The binder, an antibody Fv, covered a surface of an archaeal dITP/XTP pyrophosphatase formed by a helix, the loop following it and nearby strands. This surface mixed aromatic and aliphatic side chains with basic ones. All structures and effects described here came from computation, not from experiment.

Target sequence: MSHANYGKSLIFVTGNPGKAWEVALLLRPFGIGIIPKKLDLIEIQSDNLEEIVRHKAQQAAKILKQPLVVEDSGLFIRALKGFPGPFSSYVLRTIGCSGILKLMEGVHDRAAEFRAVVAFIDPQLHDPVLFHGCVSGQIALQEGARIAGFGFDPIFIPEGFTKPFSEMSTEEKNRVSHRARAFTAFAQWFLQRRTT

Starting design: VH: QVQLQQSGPELVKPGASVKISCKASGYTFTDSFISWVKQRPGEGPEWIGRIYPKLDIISSTGKFKDKATLTADKSSNTAYIHLSSLTSEDSAVYFCARESFTAAADYWGQGTTLTVSS VL: DIQMTQSPASLSASVGEAVTITCRLSENVIDFLAWYQQKQGKSPQLLVYRASKLAEGVPSRFSGSGSGTQFSLKINSLQPEDFGTYYCQHDLSVPATFGGGTKLEIK

Backbone model:
């Protein structure tokens, strides 16, 4: 079934250029355009990505008063009991990929997953609508090349692959990533509500 | 080599319909978009829309919603634009172009001149 | 729709001079901006994509710059074949709008 997009662009509130780039490419085949907007939002501290993303969506909607999406994501390492999890941005800024690899020295259980939660909010709705995605994989033994990607991509090898996200093109990553799965669920829901 | 070959010029009366073709060769047809652009004499290009042949997903402007229908035939590597209820405002050159997901239109058809006259 | 303002609308210059054309947008398009050259009676030809990347076969005297809402195309040391009309286009959202154009003429 053909889906036409008649001149609409969806606001994506993010300060992360890597996320904006990935989402723009991901949504193009669905005919959904984005306009990235950076806002100075208070980001609550929580163990729960859903709680963080709901708060972010509600805060952004109060400022922009237009339909929008937000996303929050994290790397969850099993041997580290889910660390860094929702605090992935902070951990990246402080100890980085090399810090995570040091914590993982001598650890046999290298299982990890990336998780993402996308929230869509329309100012006419009471609550945001949430969409989830995850991808399982392993923490690499060393940092991969930084051909593409961002964040912890150099140390995460998705299940079924022999190279980390950072050695994949954006198109390759978007076929399997947590963010792609969450935004694909959003896109399918969004198009179904707007189909003519 | 990448090539987009468009159908020839059309001279039609108001109220008629026309279908312009764009045959692609030299690349995998389903790996890219085909976009359509209208250009009236003395004016700049105007984007009509694009089709992703692999999934048959179409993006277009609302201005062309009731005017233009985009289709693709994967078996012949051909994209089409169907223009209906033609008026003199539809007289223009129509271009097809290949677009990648990450770049702009890097290969263009030669253009098809449509003349609508009474 | 993203509003695009291309300037100047026309420009006269001599062979060997440098020129700069600008494109301003009402919304942030990251680097999803392209520049095209169009000769009278011909299809547009891609010069620059993703704001600053030269298309294959484009001479190095062309360069693109900018991000977000303001972009420029510079042509160093104009050649006779550079005269024509130049267009910017964004492709972040629908519709993928073109700028109004800049006609570059020989002085």
């Amino acid at each position: 079934m053909s889906h036409a997009n008649y001149g609409k662009s969806l606001i994506f509130v993010t300060g992360n250029p890597g996320k904006a780039w990935e989402v723009a490419l991901l949504l193009r085949p669905f005919g959904i355009g984005i306009i990235p907007k950076k806002l100075d939002l208070i980001e609550i501290q929580s163990d729960n990505l859903e709680e963080i993303v709901r708060h972010k969506a509600q805060q952004a909607a109060k400022i922009l008063k237009q339909p929008l999406v937000v996303e929050d994501s994290g790397l969850f390492i099993r041997a580290l009991k889910g660390f860094p999890g929702p605090f992935s941005s902070y951990v990246l800024r402080t100890i980085g990929c090399s810090g995570i690899l040091k914590l993982m020295e001598g650890v046999h259980d290298r299982a990890a997953e990336f998780r993402a939660v996308v929230a869509f909010i329309d100012p006419q709705l009471h609550d945001p609508v949430l969409f989830h995605g995850c991808v399982s994989g392993q923490i690499a033994l060393q940092e991969g090349a930084r051909i593409a990607g961002f964040g912890f991509d150099p140390i995460f090898i998705p299940e079924g692959f022999t190279k980390p996200f950072s050695e994949m093109s954006t198109e390759e990553k978007n076929r399997v990533s947590h963010r792609a799965r969450a935004f694909t669920a959003f896109a399918q829901w969004f198009l179904q509500r707007r189909t003519t | 080599q990448v090539q987009l070959q468009q159908s020839g010029p059309e001279l039609v009366k108001p109220g008629a319909s026309v279908k312009i073709s764009c045959k692609a060769s030299g690349y995998t047809f389903t790996d890219s978009f085909i976009s359509w652009v209208k250009q009236r004499p003395g004016e700049g290009p105007e984007w009509i829309g694009r089709i992703y042949p692999k999934l048959d997903i179409i993006s277009s402007t609302g201005k062309f919603k009731d005017k233009a229908t985009l289709t693709a035939d994967k078996s012949s590597n051909t994209a089409y634009i169907h223009l209906s209820s033609l008026t003199s405002e539809d007289s223009a050159v129509y271009f097809c172009a290949r677009e990648s997901f990450t770049a702009a239109a890097d290969y263009w058809g030669q253009g098809t001149t449509l003349t609508v006259s009474s | 729709d993203i509003q695009m303002t291309q300037s100047p609308a026309s420009l006269s210059a001599s062979v060997g001079e440098a020129v700069t054309i600008t494109c301003r947008l009402s919304e942030n398009v990251i680097d999803f901006l392209a520049w095209y050259q169009q000769k009278q009676g011909k299809s547009p030809q891609l010069l620059v994509y993703r704001a600053s990347k030269l298309a294959e076969g484009v001479p190095s005297r062309f360069s693109g710059s900018g991000s977000g809402t303001q972009f420029s195309l510079k042509i160093n040391s104009l050649q006779p074949e550079d005269f024509g009309t130049y267009y910017c286009q964004h492709d972040l959202s629908v519709p993928a709008t073109f700028g109004g154009g800049t006609k570059l003429e020989i002085k």

Residues were numbered sequentially along each chain, without an antibody numbering scheme. Each mutant was made from the best design so far and compared with it.

## Heavy Phe33Gln

Heavy Phe33, in CDR-H1, lay against target Arg28 and Pro29. On a first assessment, glutamine seemed to hurt predicted binding. The mutant could not be placed reliably on the target, but a flexible amide was probably a poor substitute for a flat ring against proline and the arginine stem.

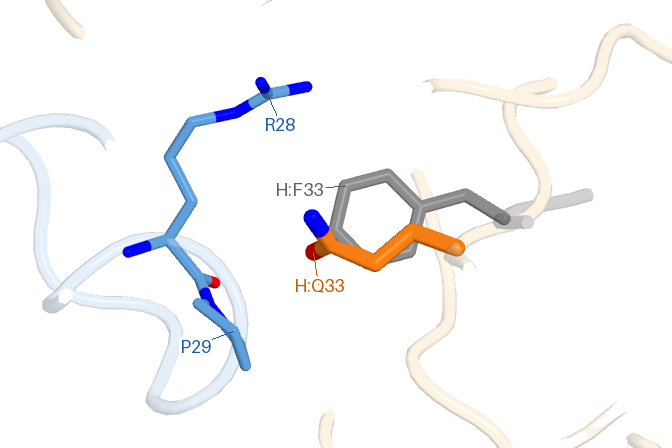
Heavy Phe33Gln near target Arg28 and Pro29, with the old side chain gray, the new one orange and target residues blue. Only one of the repeated predictions is pictured each time, with dashes for its possible hydrogen bonds; the text counts only contacts that most of the models share.

## Heavy Ile57Tyr and light Ser93Thr

Heavy Ile57, in CDR-H2, contacted target Phe30, while light Ser93, in CDR-L3, hydrogen-bonded to target Ser9 and touched Gly33. When both edits were made, predicted binding went down sharply, and no dependable pose emerged. Either larger side chain might have crowded the interface.

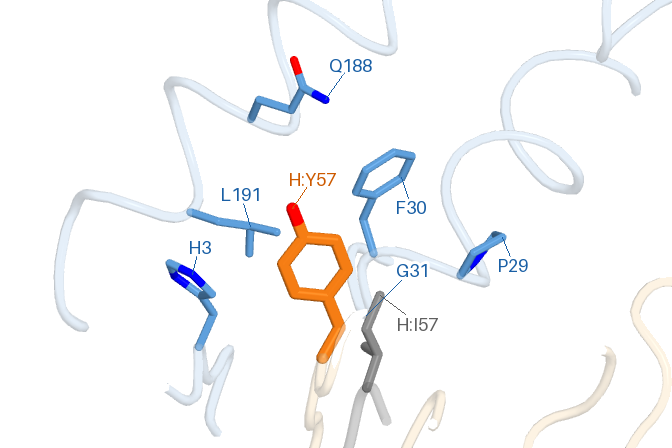
Heavy Ile57Tyr with target Pro29, Phe30, Gly31 and nearby residues.

## Light Phe32Trp

Light Phe32, in CDR-L1, rested on target Trp21, Ala24, Leu25 and Arg28 along the helix. The tryptophan mutant's predicted affinity increased greatly, and it became the best design so far. The indole kept all four partners and probably covered this largely nonpolar patch more fully. Heavy Ser59 also gained a hydrogen bond to the backbone of target Gly31.

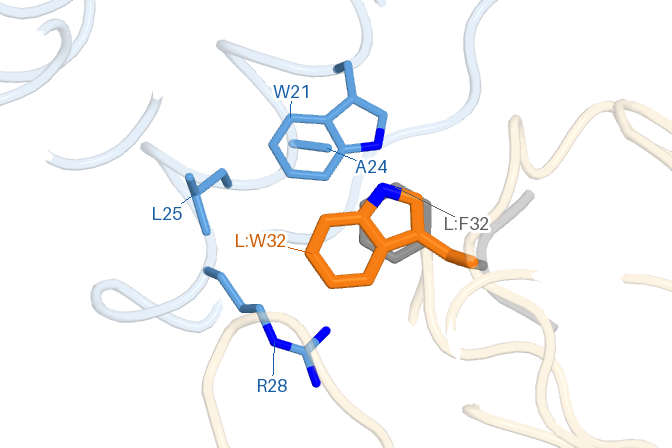
Light Phe32Trp with target Trp21, Ala24, Leu25 and Arg28.

## Heavy Tyr52Ser

Heavy Tyr52, in CDR-H2, packed against target Pro29. Serine was expected to weaken binding substantially. It made no lasting target contact, and light Trp32 lost target Ala24. New backbone hydrogen bonds from heavy Ser100 and Ala103 to target Arg28 apparently could not make up for removing the ring from the proline.

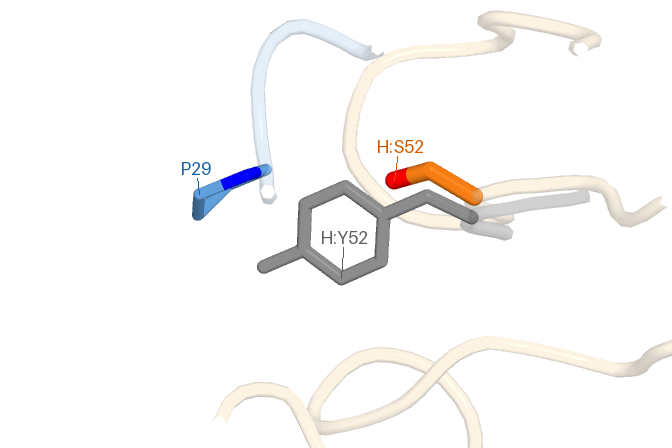
Heavy Tyr52Ser beside target Pro29.

## Heavy Ile57Leu and light Pro95Thr

Heavy Ile57 sat against target Phe30, and light Pro95, in CDR-L3, only grazed target Gly7. By prediction, the double mutant bound far less strongly. Its position on the target was uncertain. Leucine may have fitted Phe30 poorly, or losing proline may have loosened CDR-L3, but the two effects could not be separated.

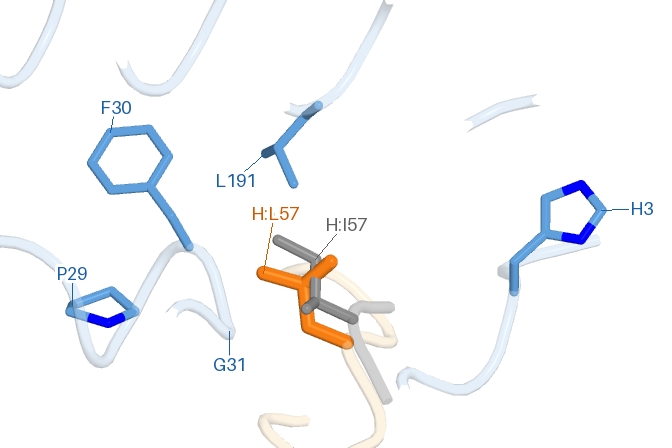
Heavy Ile57Leu with target Pro29, Phe30, Gly31 and nearby residues.

## Light Asp31Asn

Light Asp31, in CDR-L1, formed a hydrogen bond with target Trp21. Asparagine appeared to hurt predicted binding badly. It still touched Trp21 but lost the bond, suggesting that the carboxylate was a better acceptor for the indole NH. Heavy Asp56 also traded its backbone pairing with target His3 for a hydrogen bond to Ser2.

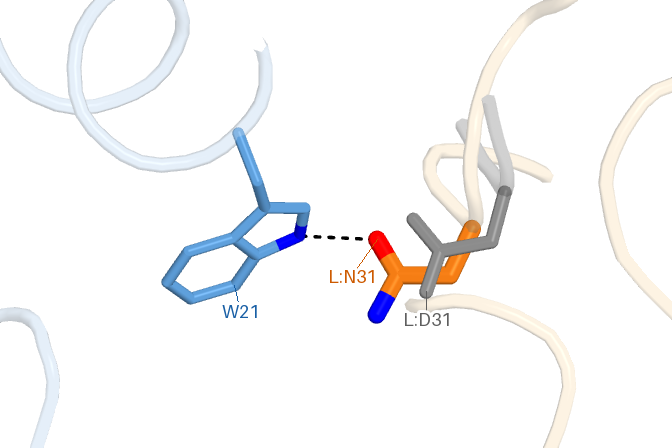
Light Asp31Asn beside target Trp21.

## Heavy Ser59Asn

Heavy Ser59, in CDR-H2, hydrogen-bonded to the backbone of target Gly31. With asparagine there, modelled binding went down. The bond survived and packing on Gly31 was added, but light Glu27 lost contact with target Ile35. The larger side chain may have nudged the binder out of position.

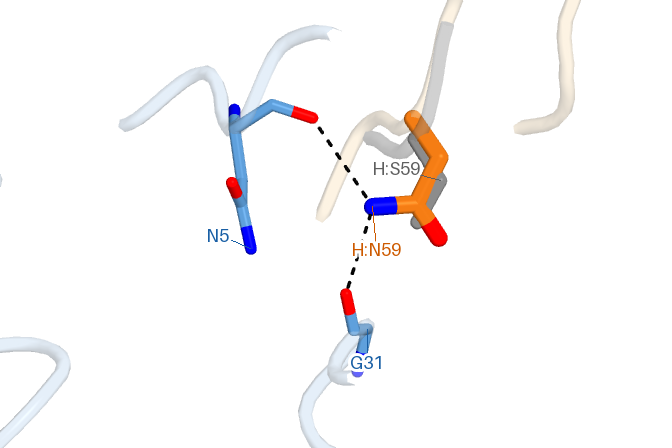
Heavy Ser59Asn with target Asn5 and Gly31.

## Heavy Arg50Tyr and heavy Tyr52Pro

In CDR-H2, heavy Arg50 held a positive charge close to target Arg28, and heavy Tyr52 covered target Pro29. The double mutant's computed affinity decreased steeply, and no reliable complex was obtained. Any relief of charge repulsion may have been outweighed by losing the ring at position 52 or by proline distorting the loop.

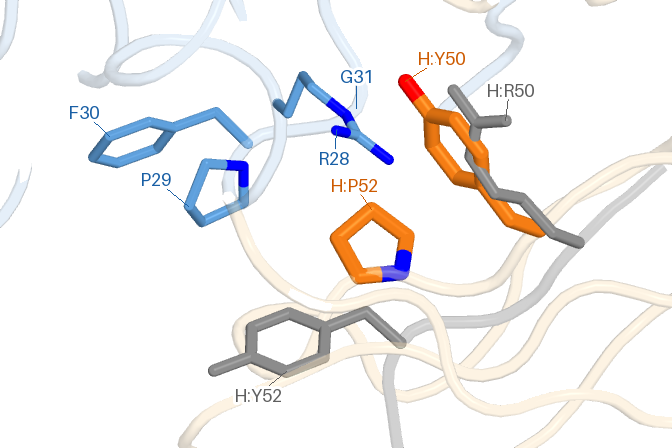
Heavy Arg50Tyr and Tyr52Pro with target Arg28, Pro29, Phe30 and Gly31.

## Light Leu92Glu

Light Leu92, in CDR-L3, paired its backbone with target Ile34 and packed against Ile34 and Pro36. Glutamate was expected to weaken binding severely. The pose was unresolved, but burying a charge against these nonpolar residues was a likely cost.

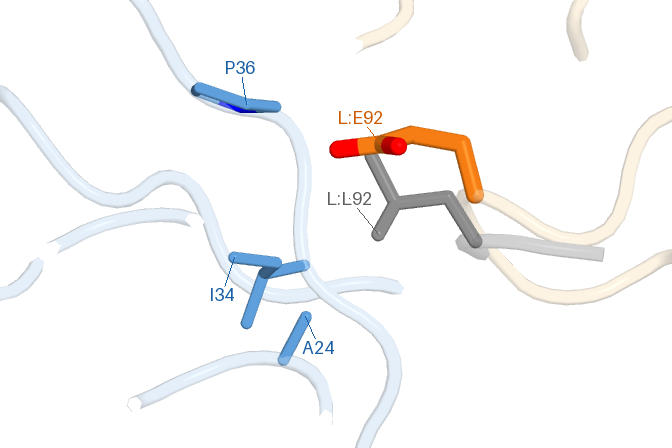
Light Leu92Glu, overlaid on the earlier design's pose, with target Ala24, Ile34 and Pro36.

## Heavy Ile58Val and light Ile30Leu

Heavy Ile58, in CDR-H2, made backbone hydrogen bonds with target His3 and Asn5 and touched Ala4. Light Ile30, in CDR-L1, contacted target Ala20 and Trp21. The double mutant was predicted to bind more strongly and became the best design so far. Both new residues kept the earlier contacts, and light Leu30 also reached target Pro36. That packing may have helped, although neither edit was tested alone.

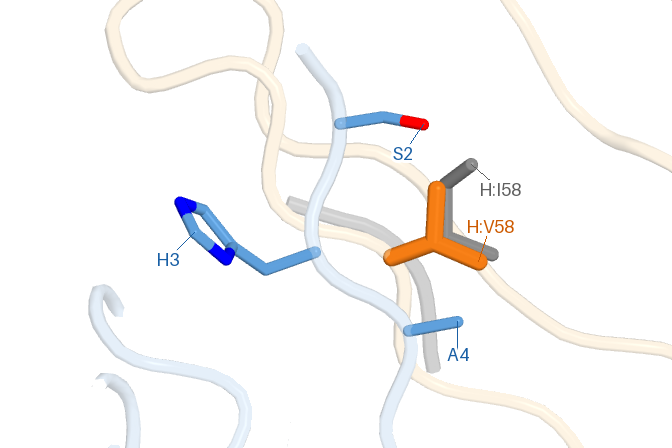
Heavy Ile58Val with target Ser2, His3 and Ala4.

## Heavy Glu99Tyr

Heavy Glu99, in CDR-H3, formed a salt bridge with target Arg28. Tyrosine looked very harmful to predicted binding. It scarcely reached Arg28, although heavy Asp56 gained a hydrogen bond to target Ser2. The bulky ring may have fitted poorly among the binder residues surrounding the arginine.

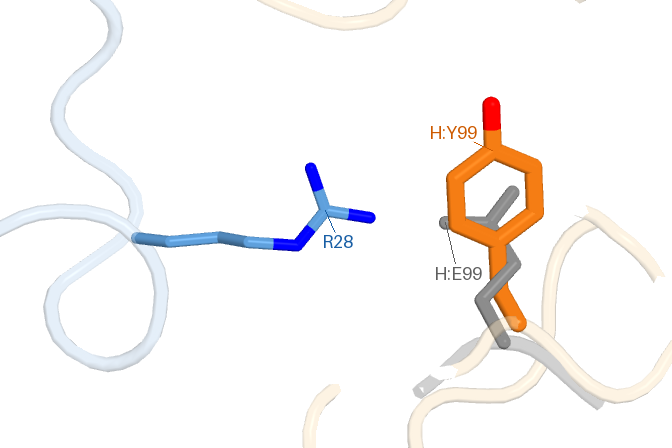
Heavy Glu99Tyr beside target Arg28.

## Heavy Phe101Leu

Heavy Phe101, in CDR-H3, hydrogen-bonded through its backbone to target Arg28 and packed on Pro29. With leucine in its place, predicted binding stayed about level, and the edit was not kept. The Pro29 contact disappeared, while light Leu92 picked up target Ala24. The backbone bond remained and probably mattered more than the ring.

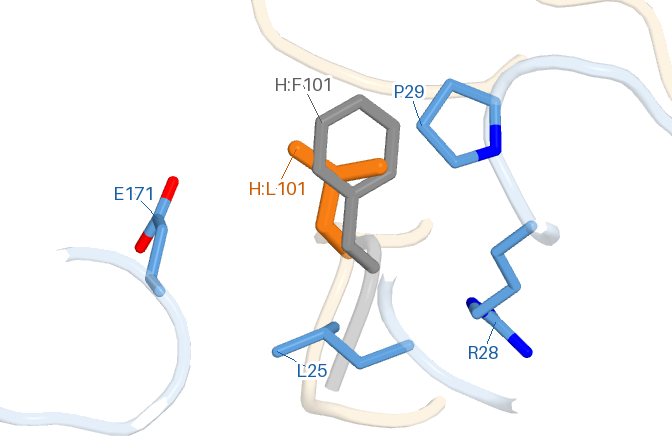
Heavy Phe101Leu with target Leu25, Arg28, Pro29 and Glu171.

## Heavy Glu99Gln

This edit removed the charge from heavy Glu99, the salt-bridge partner of target Arg28. The mutant's predicted affinity was roughly maintained, and glutamate was retained. Like tyrosine, glutamine hardly touched Arg28. The salt bridge therefore seemed dispensable, and the tyrosine penalty more likely arose from size or shape.

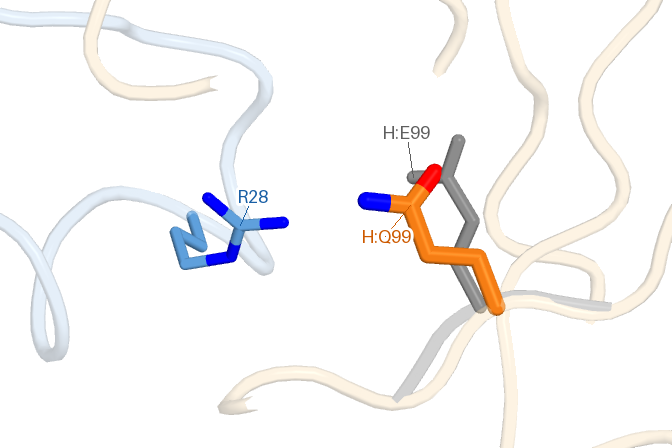
Heavy Glu99Gln beside target Arg28.

## Light Val94Leu

Light Val94, in CDR-L3, made a backbone hydrogen bond to target Ser9. Leucine was expected to leave binding much as it was and was not carried forward. Light Glu27 lost target Ile35, but the Ser9 bond persisted, consistent with a position that acted mainly through its backbone.

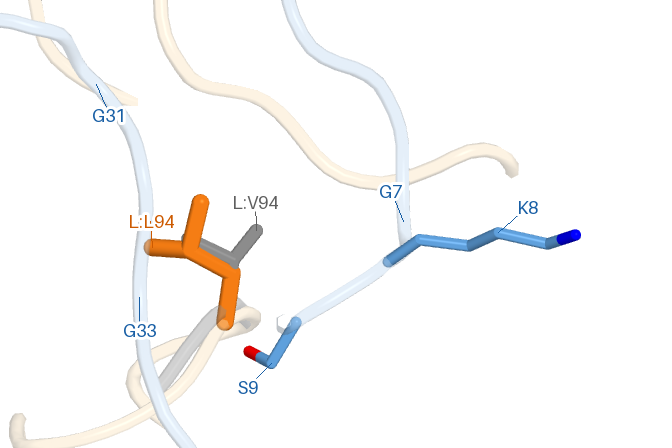
Light Val94Leu with target Gly7, Lys8, Ser9, Gly31 and Gly33.

## Heavy Leu55Tyr and light Leu92Pro

Heavy Leu55, in CDR-H2, brushed target Pro29, and light Leu92 engaged target Ile34 and Pro36. As modelled, the double mutant bound much less strongly. Heavy Tyr55 only grazed target Met1, while light Pro92 shifted to target Trp21, Ala24 and Arg28. Other contacts rearranged, and heavy Phe101 lost its bond to Arg28. Proline lacks a backbone NH and no longer paired with Ile34, a plausible cause, though the tyrosine may have contributed.

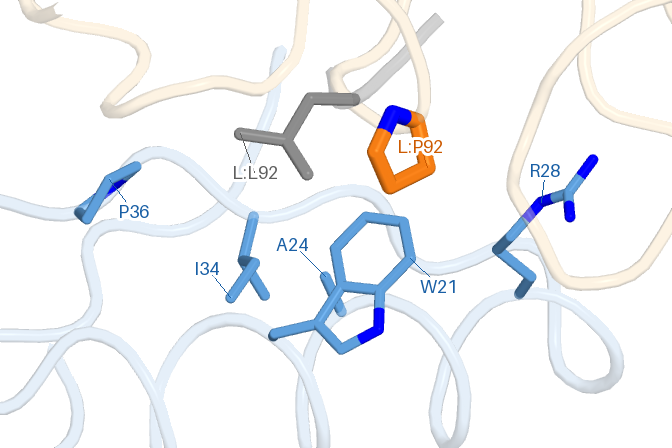
Light Leu92Pro with target Trp21, Ala24, Arg28, Ile34 and Pro36.

## Heavy Tyr52Phe and heavy Phe101Leu

Heavy Tyr52 and Phe101 both lay against target Pro29, and Phe101 also made a backbone bond to Arg28. The paired edits seemed neutral for predicted binding and were not adopted. Heavy Phe52 still covered Pro29, and heavy Leu101 kept only the backbone bond. Heavy Thr102 gained contact with target Glu171, and light Asn28 with target Pro36. Since Phe101Leu alone was also neutral, the hydroxyl of Tyr52 appeared unnecessary.

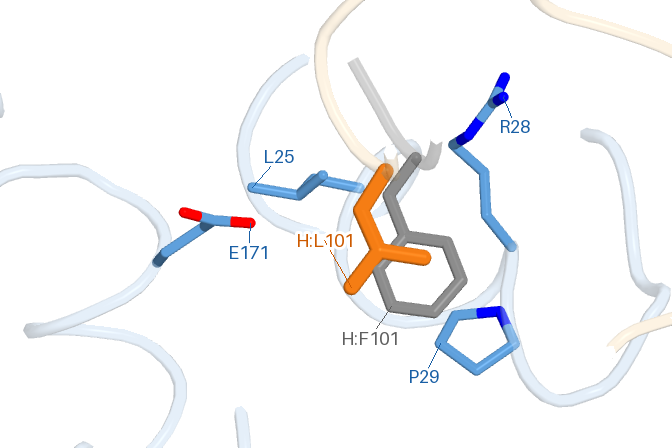
Heavy Phe101Leu with target Leu25, Arg28, Pro29 and Glu171.

## The design and its target

The best design overall carried light Phe32Trp, light Ile30Leu and heavy Ile58Val. It had a confidently modelled interface and was predicted to bind far better than the starting design.

Final design: VH: QVQLQQSGPELVKPGASVKISCKASGYTFTDSFISWVKQRPGEGPEWIGRIYPKLDIVSSTGKFKDKATLTADKSSNTAYIHLSSLTSEDSAVYFCARESFTAAADYWGQGTTLTVSS VL: DIQMTQSPASLSASVGEAVTITCRLSENVLDWLAWYQQKQGKSPQLLVYRASKLAEGVPSRFSGSGSGTQFSLKINSLQPEDFGTYYCQHDLSVPATFGGGTKLEIK

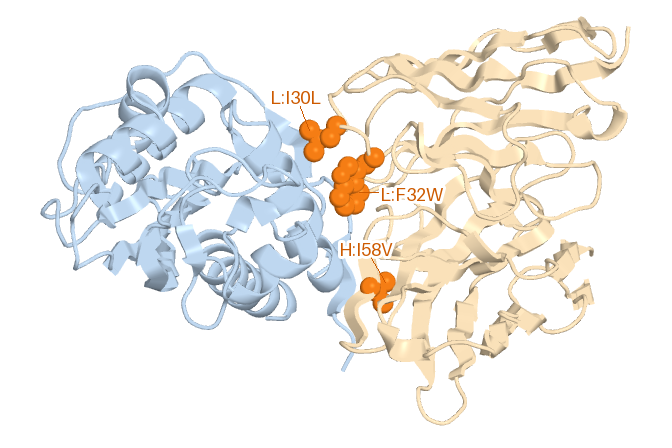
The final complex, with the target pale blue, the binder pale orange and side chains that differ from the start as orange spheres.

The predictions favored aromatic cover along the target helix, with tryptophan at light 32 over Trp21, Ala24, Leu25 and Arg28, and rings at heavy 33 and 52 against Pro29. They also favored aspartate at light 31 for target Trp21, a small serine at heavy 59 beside target Gly31, and leucine at light 92 against target Ile34 and Pro36. Leucine at light 30 and valine at heavy 58 were supported only as a pair, the latter keeping backbone bonds to the target's N-terminal strand. Heavy 101 and light 94, which bonded through their backbones, tolerated leucine, and heavy 99 did not need its charge.

The predictions argued against replacing the rings at heavy 33 and 52 with smaller polar side chains, neutralizing light 31, enlarging heavy 59, and placing a bulky ring at heavy 99 or a negative charge at light 92. Proline at heavy 52 or light 92 and changes to heavy Ile57 were also disfavored, though only in combination with other edits.